# Reading a nanobody interface on a Phytophthora ABM domain

A tyrosine on one of the target's helices is the landmark of this site, which spans a helical face and the neighbouring strand. The target is an ABM domain-containing protein from Phytophthora, and the binder is a nanobody (VHH).

Target sequence: MVYTLVVHLHTKEGKDIEEKVHNKLIEASQTYMKDAEVIGWHVMQDHVDTRKWTIVERYERQSSLEIHQANPYYAEFGVYMGALLDQPLEIYQFNELDTSKPVHVE

Starting binder sequence: EVQVVESGGGLVQPGGSLRLSCAASGFPSSSSIISIGWYRQAPGNQHERVAIIRSMGSTYYPDSVKGRFTISRDNAKNTGYLQMNSLKSEDTAVYYCATLIQLTPKRFLTYWGQGTQVTVSS

Predicted structure:
């Protein structure tokens, strides 16, 4: 069952920090999307508050997180981003519903 | 303010031992540490995860350190430890602690320390 994380981030004040976060999130998405058990690693910024960011991480299964966290890039990303954030992460976990097949609704 | 501080690095001869500490402080008393992990990076190399311990006590080690490194945690002190035995020159690196802390049912905090140098040299 596809396992999905939704992660909310809040960055320190500063346009240079926002630019660093913007570029690092893009690099992270491009990096992780190459991993076999990563279905999606989508990055987005709030359309009004430029200090709010969201990552949607989609994995083939819950155990895929162990592989993701073992990627050498994971630590590099964590160290880089840790210096730029000013609030704790907000993480939500989901078992994703399979929408690829017809369903009957009564 | 929440802080995560690594300590215990230093210079040691091959075959020696070091114990690294990862101390977390400044969290509300209702918070809990979900996992403590240790990563290392030598110059010119990618980061490598060398140990992780989770709240249920499960641990993981890569083959490069298995049998030589032991991760443990003291929940009363919000501290994780990495015991490194039989050190080799290839263990020379900056060691980073990464912690995942649950503040509320929906809010988690990931901290990465600034690193502590371990040098194994004769």
């Amino acid at each position: 069952m596809v396992y999905t994380l939704v992660v909310h981030l809040h960055t320190k004040e500063g346009k240079d920090i926002e630019e660093k976060v913007h570029n690092k999130l893009i690099e992270a998405s491009q990096t992780y999307m190459k991993d076999a058990e990563v279905i999606g690693w989508h990055v987005m910024q709030d359309h009004v508050d430029t200090r709010k960011w969201t990552i949607v991480e989609r994995y083939e299964r819950q155990s895929s997180l162990e592989i993701h966290q073992a990627n050498p890039y994971y630590a590099e990303f964590g160290v880089y981003m840790g210096a730029l954030l000013d609030q704790p992460l907000e993480i939500y976990q989901f078992n994703e519903l399979d929408t690829s097949k017809p369903v009957h609704v009564e | 303010e929440v802080q995560v501080v690594e300590s215990g690095g230093g210079l040691v001869q091959p075959g020696g031992s070091l114990r690294l500490s990862c101390a977390a402080s400044g969290f509300p008393s209702s918070s809990s540490i979900i996992s403590i992990g240790w990563y290392r990076q030598a110059p010119g190399n990618q980061h490598e995860r060398v140990a992780i311990i989770r709240s249920m006590g499960s641990t993981y080690y890569p083959d490069s350190v298995k049998g030589r490194f032991t991760i443990s945690r003291d929940n009363a002190k919000n501290t994780g430890y990495l015991q490194m035995n039989s050190l080799k020159s290839e263990d020379t690196a900056v060691y980073y602690c990464a912690t995942l802390i649950q503040l509320t049912p929906k809010r988690f905090l990931t901290y990465w320390g600034q690193g502590t140098q371990v040098t194994v040299s004769s």

Every structure and binding effect described here is computed, not measured. Numbering runs sequentially along each chain, without an antibody scheme.

In the starting model, the binder's framework covers the helical face. Its Tyr39 and Trp112 lie against the landmark, target Tyr74, while its Gln46, His47 and Tyr96 cover nearby helix residues. Binder Arg49 and Arg54 form salt bridges with target Glu66, and CDR3 meets the strand region at target Pro88 and Ile91. Each variant below makes one change to the running best binder and is compared with it.

## CDR1 and the strand-facing side of CDR3

After p.Ser35Glu, the binder is predicted to show a large gain in affinity, and this variant becomes the running best. Neither side chain at this CDR1 position keeps a lasting contact with the target. Binder Arg49 newly rests against target Ala70, so the effect may be indirect, but the contacts do not explain its size.

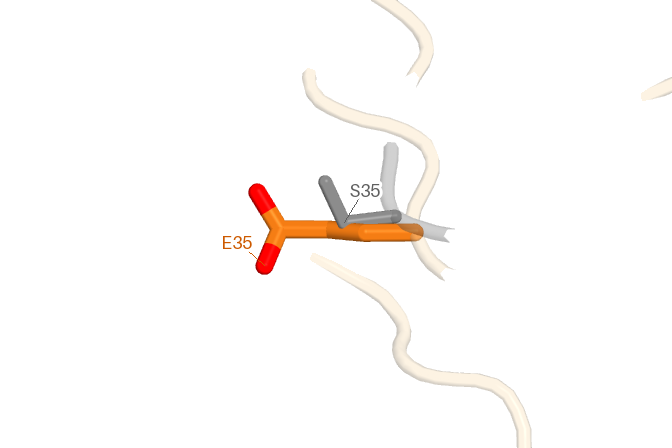
The p.Ser35Glu change, with the old side chain gray and the new one orange; target residues, blue in close-ups, are too distant to appear here. Here and below, any dashes link polar atoms that lie close in one sampled model; some don't hold up in repeat predictions, and the text doesn't count them.

With p.Leu109Arg, this binder is modelled to grip the target far worse. The CDR3 leucine lies against target Pro88 and Glu90, whereas the arginine variant cannot be placed reliably on the target. Arginine might look like a partner for Glu90, but the position probably needs compact nonpolar packing.

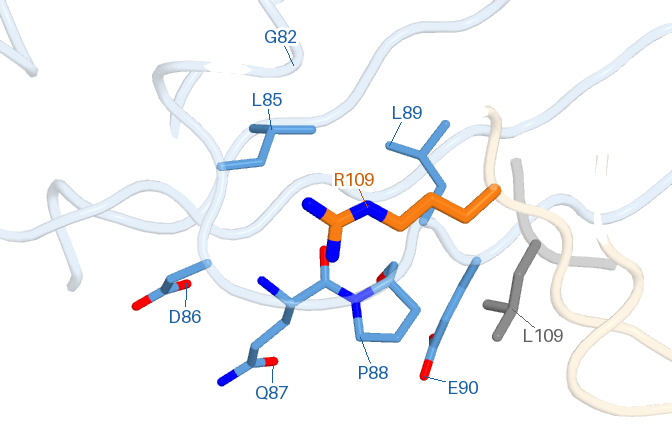
The p.Leu109Arg change beside target residues including Pro88, Leu89 and Glu90.

Summary for p.Phe108Lys: a large predicted setback. Binder Phe108 makes a backbone hydrogen bond with the backbone of target Ile91 and leans on target Gln93. With lysine, no dependable bound arrangement emerges. Lysine has the same backbone groups, so the ring may be what helps hold this segment against the strand.

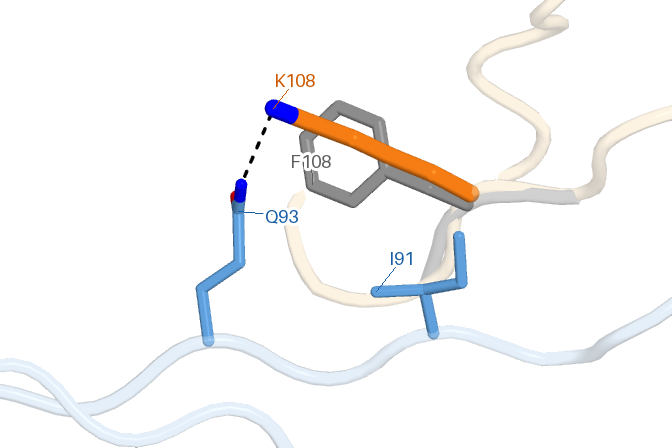
The p.Phe108Lys change with target Ile91 and Gln93.

The p.Lys106Asn form of the binder is predicted to grip more tightly, and the change is carried forward. The lysine only grazes target Ile91 and Tyr92, and asparagine extends that light contact to Gln93. A short, neutral side chain may fit more easily beside the strand, although such faint contacts give little to go on.

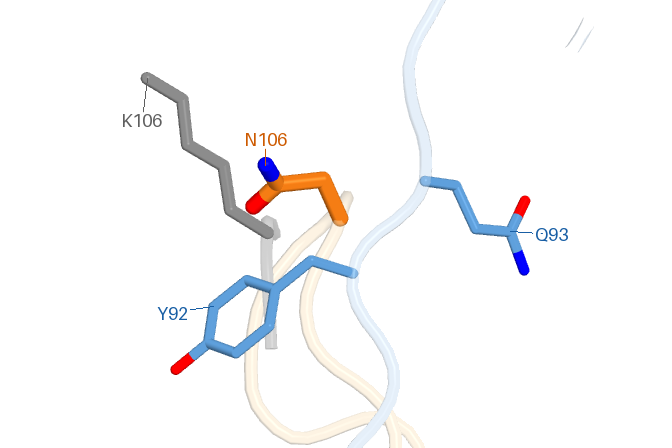
The p.Lys106Asn change with target Tyr92 and Gln93.

Given p.Asn106Glu, the variant is expected to fall far short of the running best. Both residues brush target Ile91, Tyr92 and Gln93, so the contacts do not account for the drop. Since asparagine also outranks lysine, one possibility is that a long, charged side chain loses water here without finding a partner.

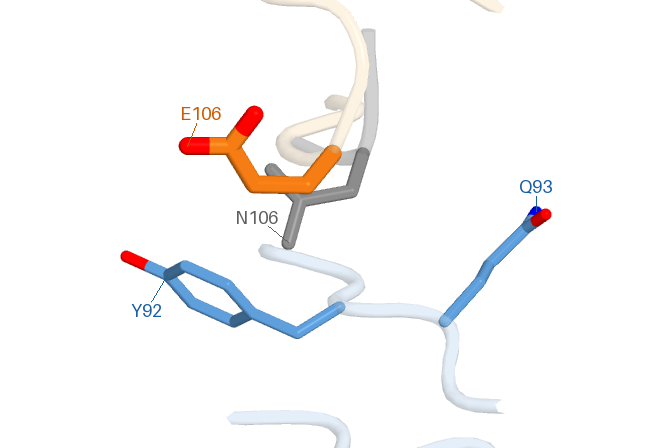
The p.Asn106Glu change with target Tyr92 and Gln93.

After p.Thr110Leu, the binder shows a computed gain in affinity, so Leu110 joins Glu35 and Asn106 in the running best. Threonine and leucine both pair their backbone with that of target Leu89, but leucine also nestles against target Leu89 and Ile91. Covering these nonpolar residues is the likely benefit.

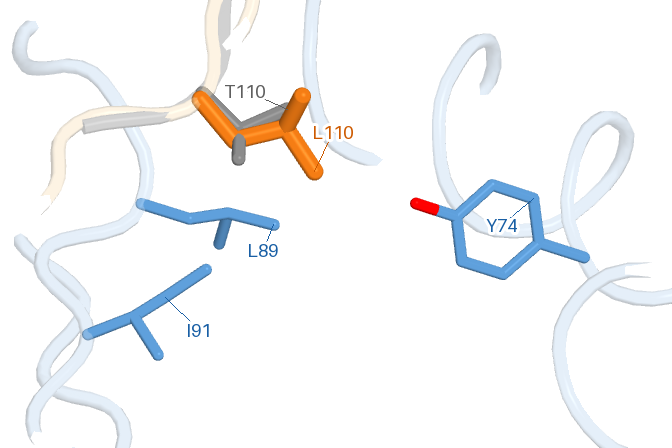
The p.Thr110Leu change with target Tyr74, Leu89 and Ile91.

## Around target Ile91 and the neighbouring helix

With p.Leu100Asn, this binder is predicted to grip about the same, and Leu100 stays. This CDR3 leucine only skims target Ile91, and asparagine makes no persistent contact. There appears to be little interaction to lose.

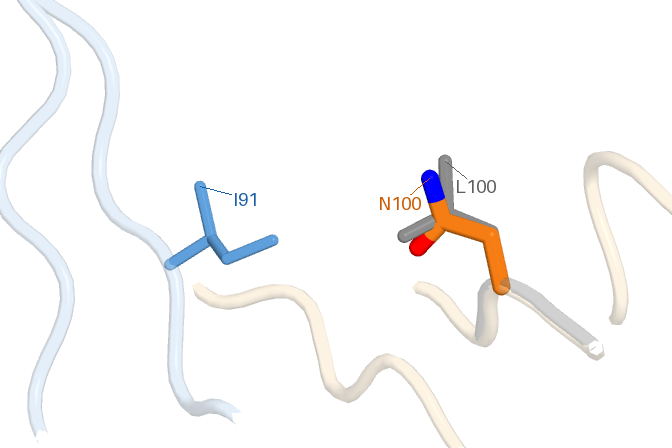
The p.Leu100Asn change with target Ile91.

For p.Glu35Thr, the prediction is a neutral change, so glutamate remains. In the current model, binder Glu35 just reaches target Gln69. Threonine has no stable contact, and binder Phe108 also loses its packing on target Gln93. The tie suggests that glutamate's advantage over serine does not require a negative charge.

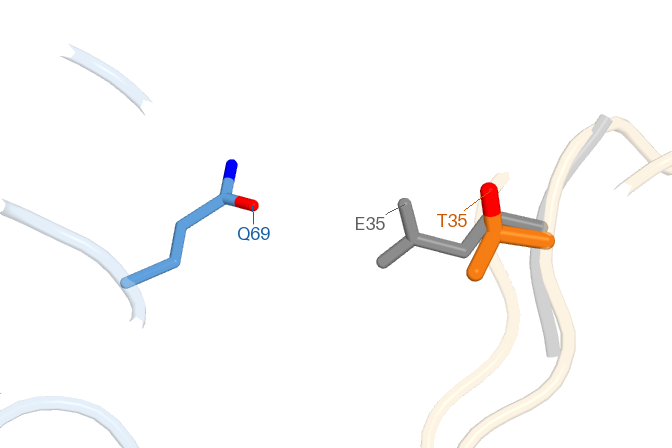
The p.Glu35Thr change with target Gln69.

The p.Leu110Gln form is modelled to grip just as tightly, leaving leucine in place. Glutamine keeps the backbone bond to target Leu89 but gives up the packing on Leu89 and Ile91, and binder Phe108 again loses its contact with target Gln93. In exchange, glutamine hydrogen bonds to target Tyr74, which plausibly offsets those losses.

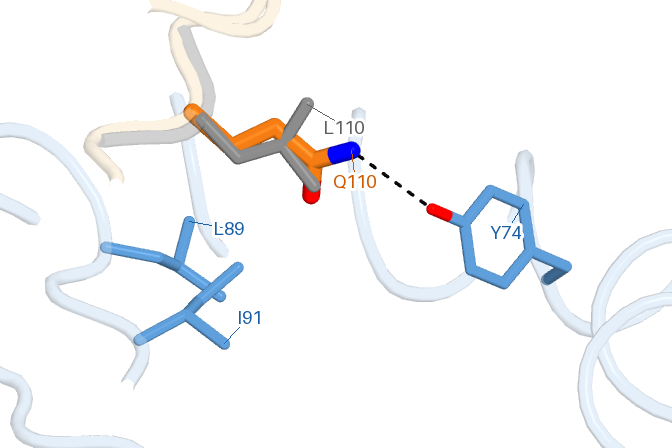
The p.Leu110Gln change with target Tyr74, Leu89 and Ile91.

Given p.Asn106Trp, the variant is expected to fall short of the running best. In the model that includes Leu110, binder Asn106 rests on target Gln93 and hydrogen bonds to its backbone. Tryptophan makes only glancing contact with target Ile91, Tyr92 and Gln93. Its larger surface apparently cannot replace a small, well-placed polar group.

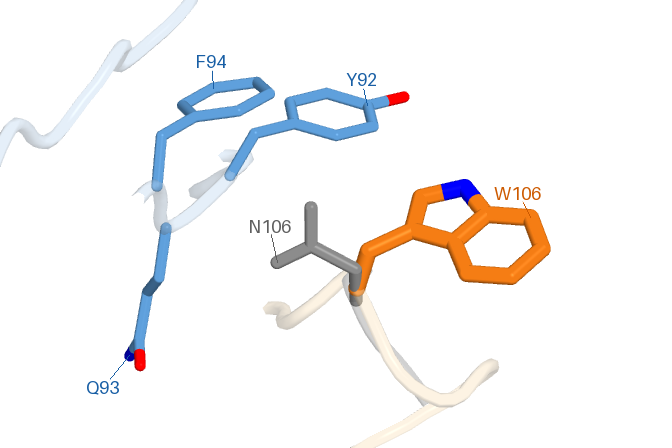
The p.Asn106Trp change with target Tyr92, Gln93 and Phe94.

After p.Glu35Lys, predicted affinity is level with the running best, which keeps glutamate. Lysine turns a faint contact with target Gln69 into a hydrogen bond, perhaps worth little where water competes for it. Acidic, neutral and basic residues now tie at this position, leaving serine's poorer showing unexplained.

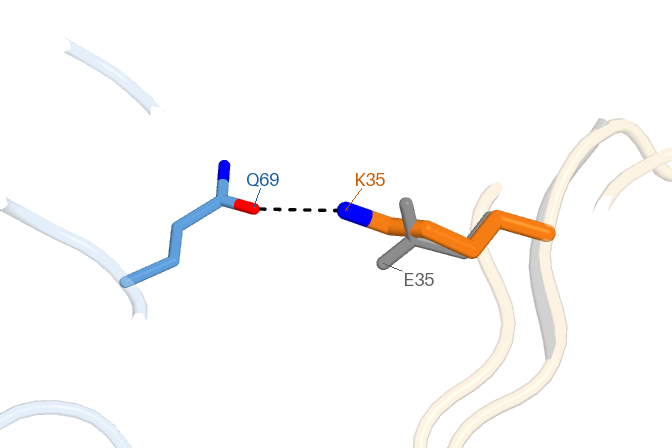
The p.Glu35Lys change with target Gln69.

With p.Leu110Ile, this binder is computed to grip worse. Isoleucine retains the backbone bond to target Leu89 and the packing on Ile91, but no longer packs against Leu89. Like threonine, it branches right next to the backbone. Leucine and glutamine branch farther out, so shape and reach seem to matter more than hydrophobicity alone.

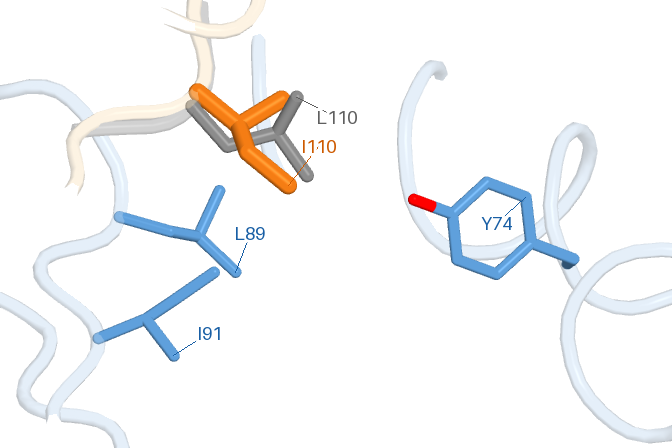
The p.Leu110Ile change with target Tyr74, Leu89 and Ile91.

## The strand's side chains and the surrounding loops

Summary for p.Arg107Tyr: a predicted setback. Binder Arg107 lies along target Glu90 and Tyr92, forming a salt bridge with the first and a hydrogen bond with the second. Tyrosine still covers both, but its only polar link is a hydrogen bond to Glu90. Elsewhere, binder Arg49 regains its starting salt bridge with target Glu66, and binder Asn106 switches to using its own backbone to bond with that of target Gln93. Losing the charge pair at Glu90 probably outweighs these adjustments.

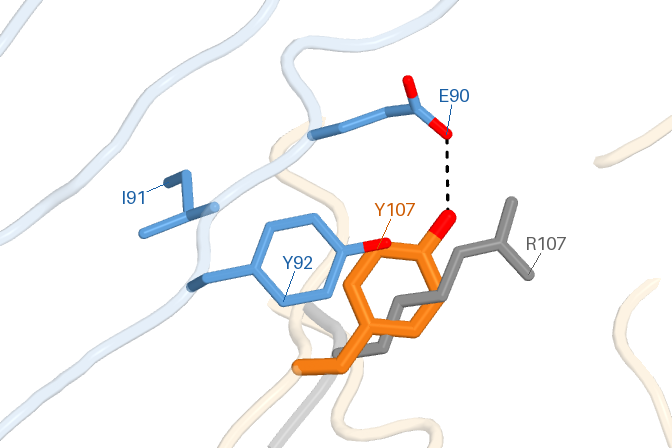
The p.Arg107Tyr change with target Glu90, Ile91 and Tyr92.

The p.Tyr111Phe form is predicted to hold the target just as tightly, and tyrosine is retained. Either ring in this CDR3 position sits against target Pro88. Aromatic faces pack well on proline, and the hydroxyl appears dispensable.

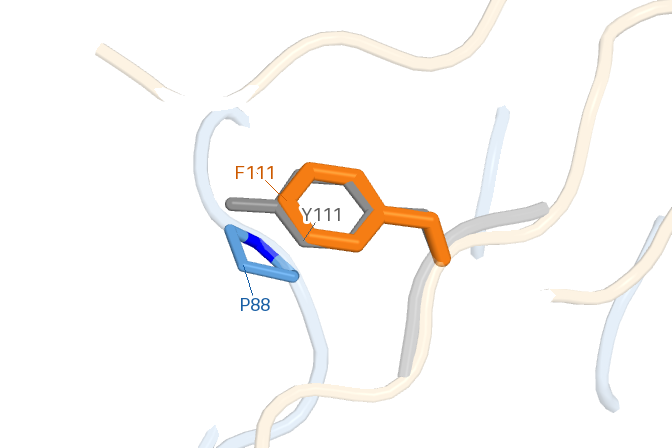
The p.Tyr111Phe change with target Pro88.

Given p.Leu110Asp, the variant is expected to bind less well than the running best. The backbone bond to target Leu89 survives, but the packing on Leu89 and Ile91 disappears. Binder Tyr39 also loses contact with target Tyr74, while binder Val2 picks up target Pro88. Unlike glutamine, the shorter aspartate makes no hydrogen bond to Tyr74, and its charge probably suits this nonpolar patch poorly.

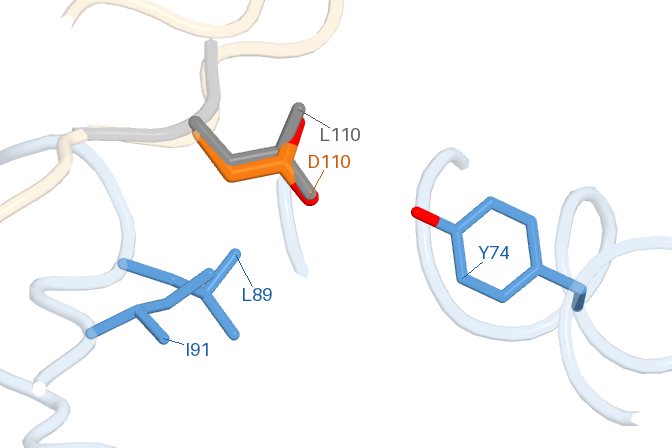
The p.Leu110Asp change with target Tyr74, Leu89 and Ile91.

After p.Ser32Arg, modelled affinity is about unchanged, and serine stays. Neither residue at this CDR1 position engages the target consistently, so the added length and charge seem to find no partner.

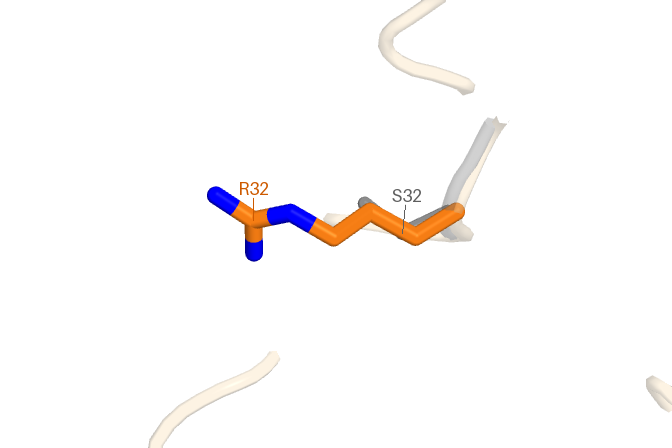
The p.Ser32Arg change, with no target residue near enough to draw.

With p.Arg54Lys, this binder is predicted to grip about the same, and arginine stays. The CDR2 arginine forms a salt bridge with target Glu66, whereas lysine holds no regular contact. That bridge apparently contributes little, as can happen when both charges are well solvated apart.

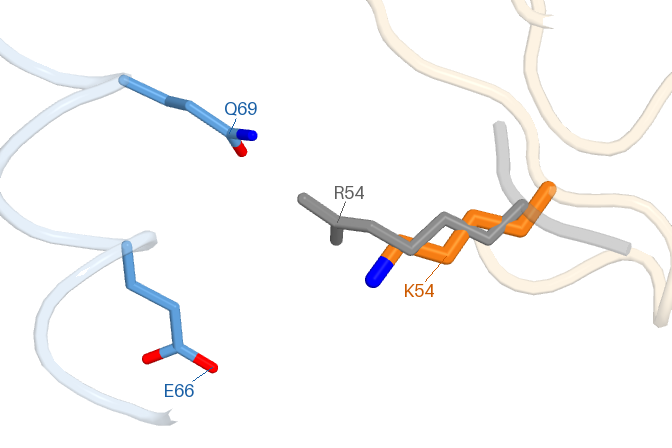
The p.Arg54Lys change with target Glu66 and Gln69.

For p.Arg107Asn, the computed result is a setback. Asparagine hydrogen bonds to target Glu90 and Tyr92 and still lies against Tyr92, but lacks arginine's salt bridge and packing with Glu90. Both neutral replacements therefore fall behind despite bonding to Glu90, suggesting that the positive charge matters here.

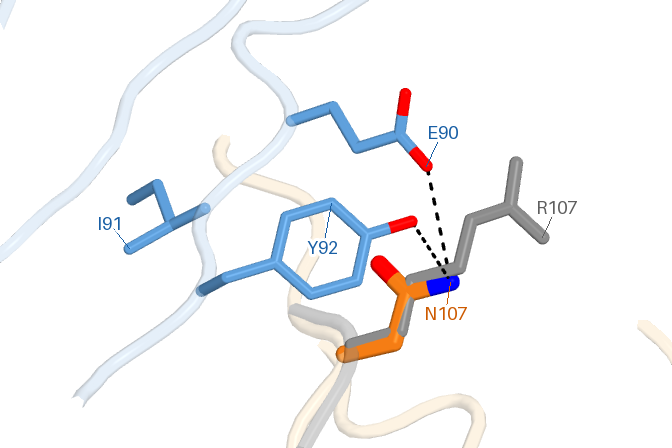
The p.Arg107Asn change with target Glu90, Ile91 and Tyr92.

## The interface as a whole

The best design of the series carries p.Ser35Glu, p.Lys106Asn and p.Thr110Leu. It is predicted to bind far better than the start, and its interface is modelled with confidence.

Final binder sequence: EVQVVESGGGLVQPGGSLRLSCAASGFPSSSSIIEIGWYRQAPGNQHERVAIIRSMGSTYYPDSVKGRFTISRDNAKNTGYLQMNSLKSEDTAVYYCATLIQLTPNRFLLYWGQGTQVTVSS

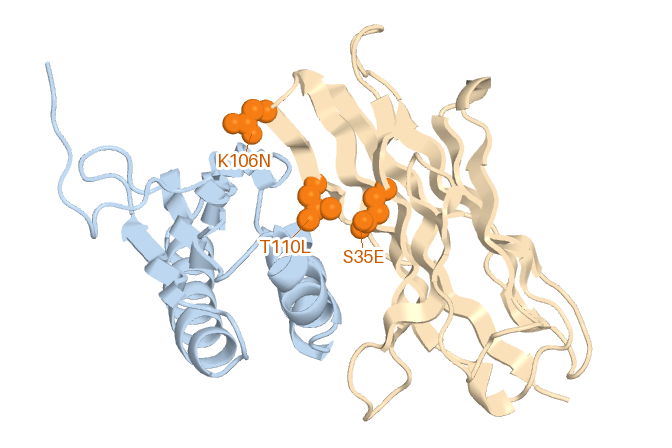
The whole final complex, with the target pale blue, the binder pale orange and the side chains that differ from the start as orange spheres.

The predictions favor a CDR3 that runs along the target strand, with binder positions 108 and 110 bonded backbone to backbone with target Ile91 and Leu89. Along that stretch of the binder, they favor a small neutral amide at 106, arginine at 107 to pair with target Glu90, phenylalanine at 108 and leucine at 109. Position 110 suits either leucine for packing or glutamine for reaching target Tyr74, and 111 accepts tyrosine or phenylalanine. Framework residues, including Tyr39 and Trp112, cover the helical face, although no variant tests them directly.

Away from the strand, the predictions favor glutamate, threonine or lysine over serine at binder position 35, and tolerate the changes tried at 32, 54 and 100. They argue against charged or bulky residues at 106, neutral replacements at 107, and aspartate, threonine or isoleucine at 110. They also weigh heavily against swapping the hydrophobic side chains at 108 and 109 for positively charged ones.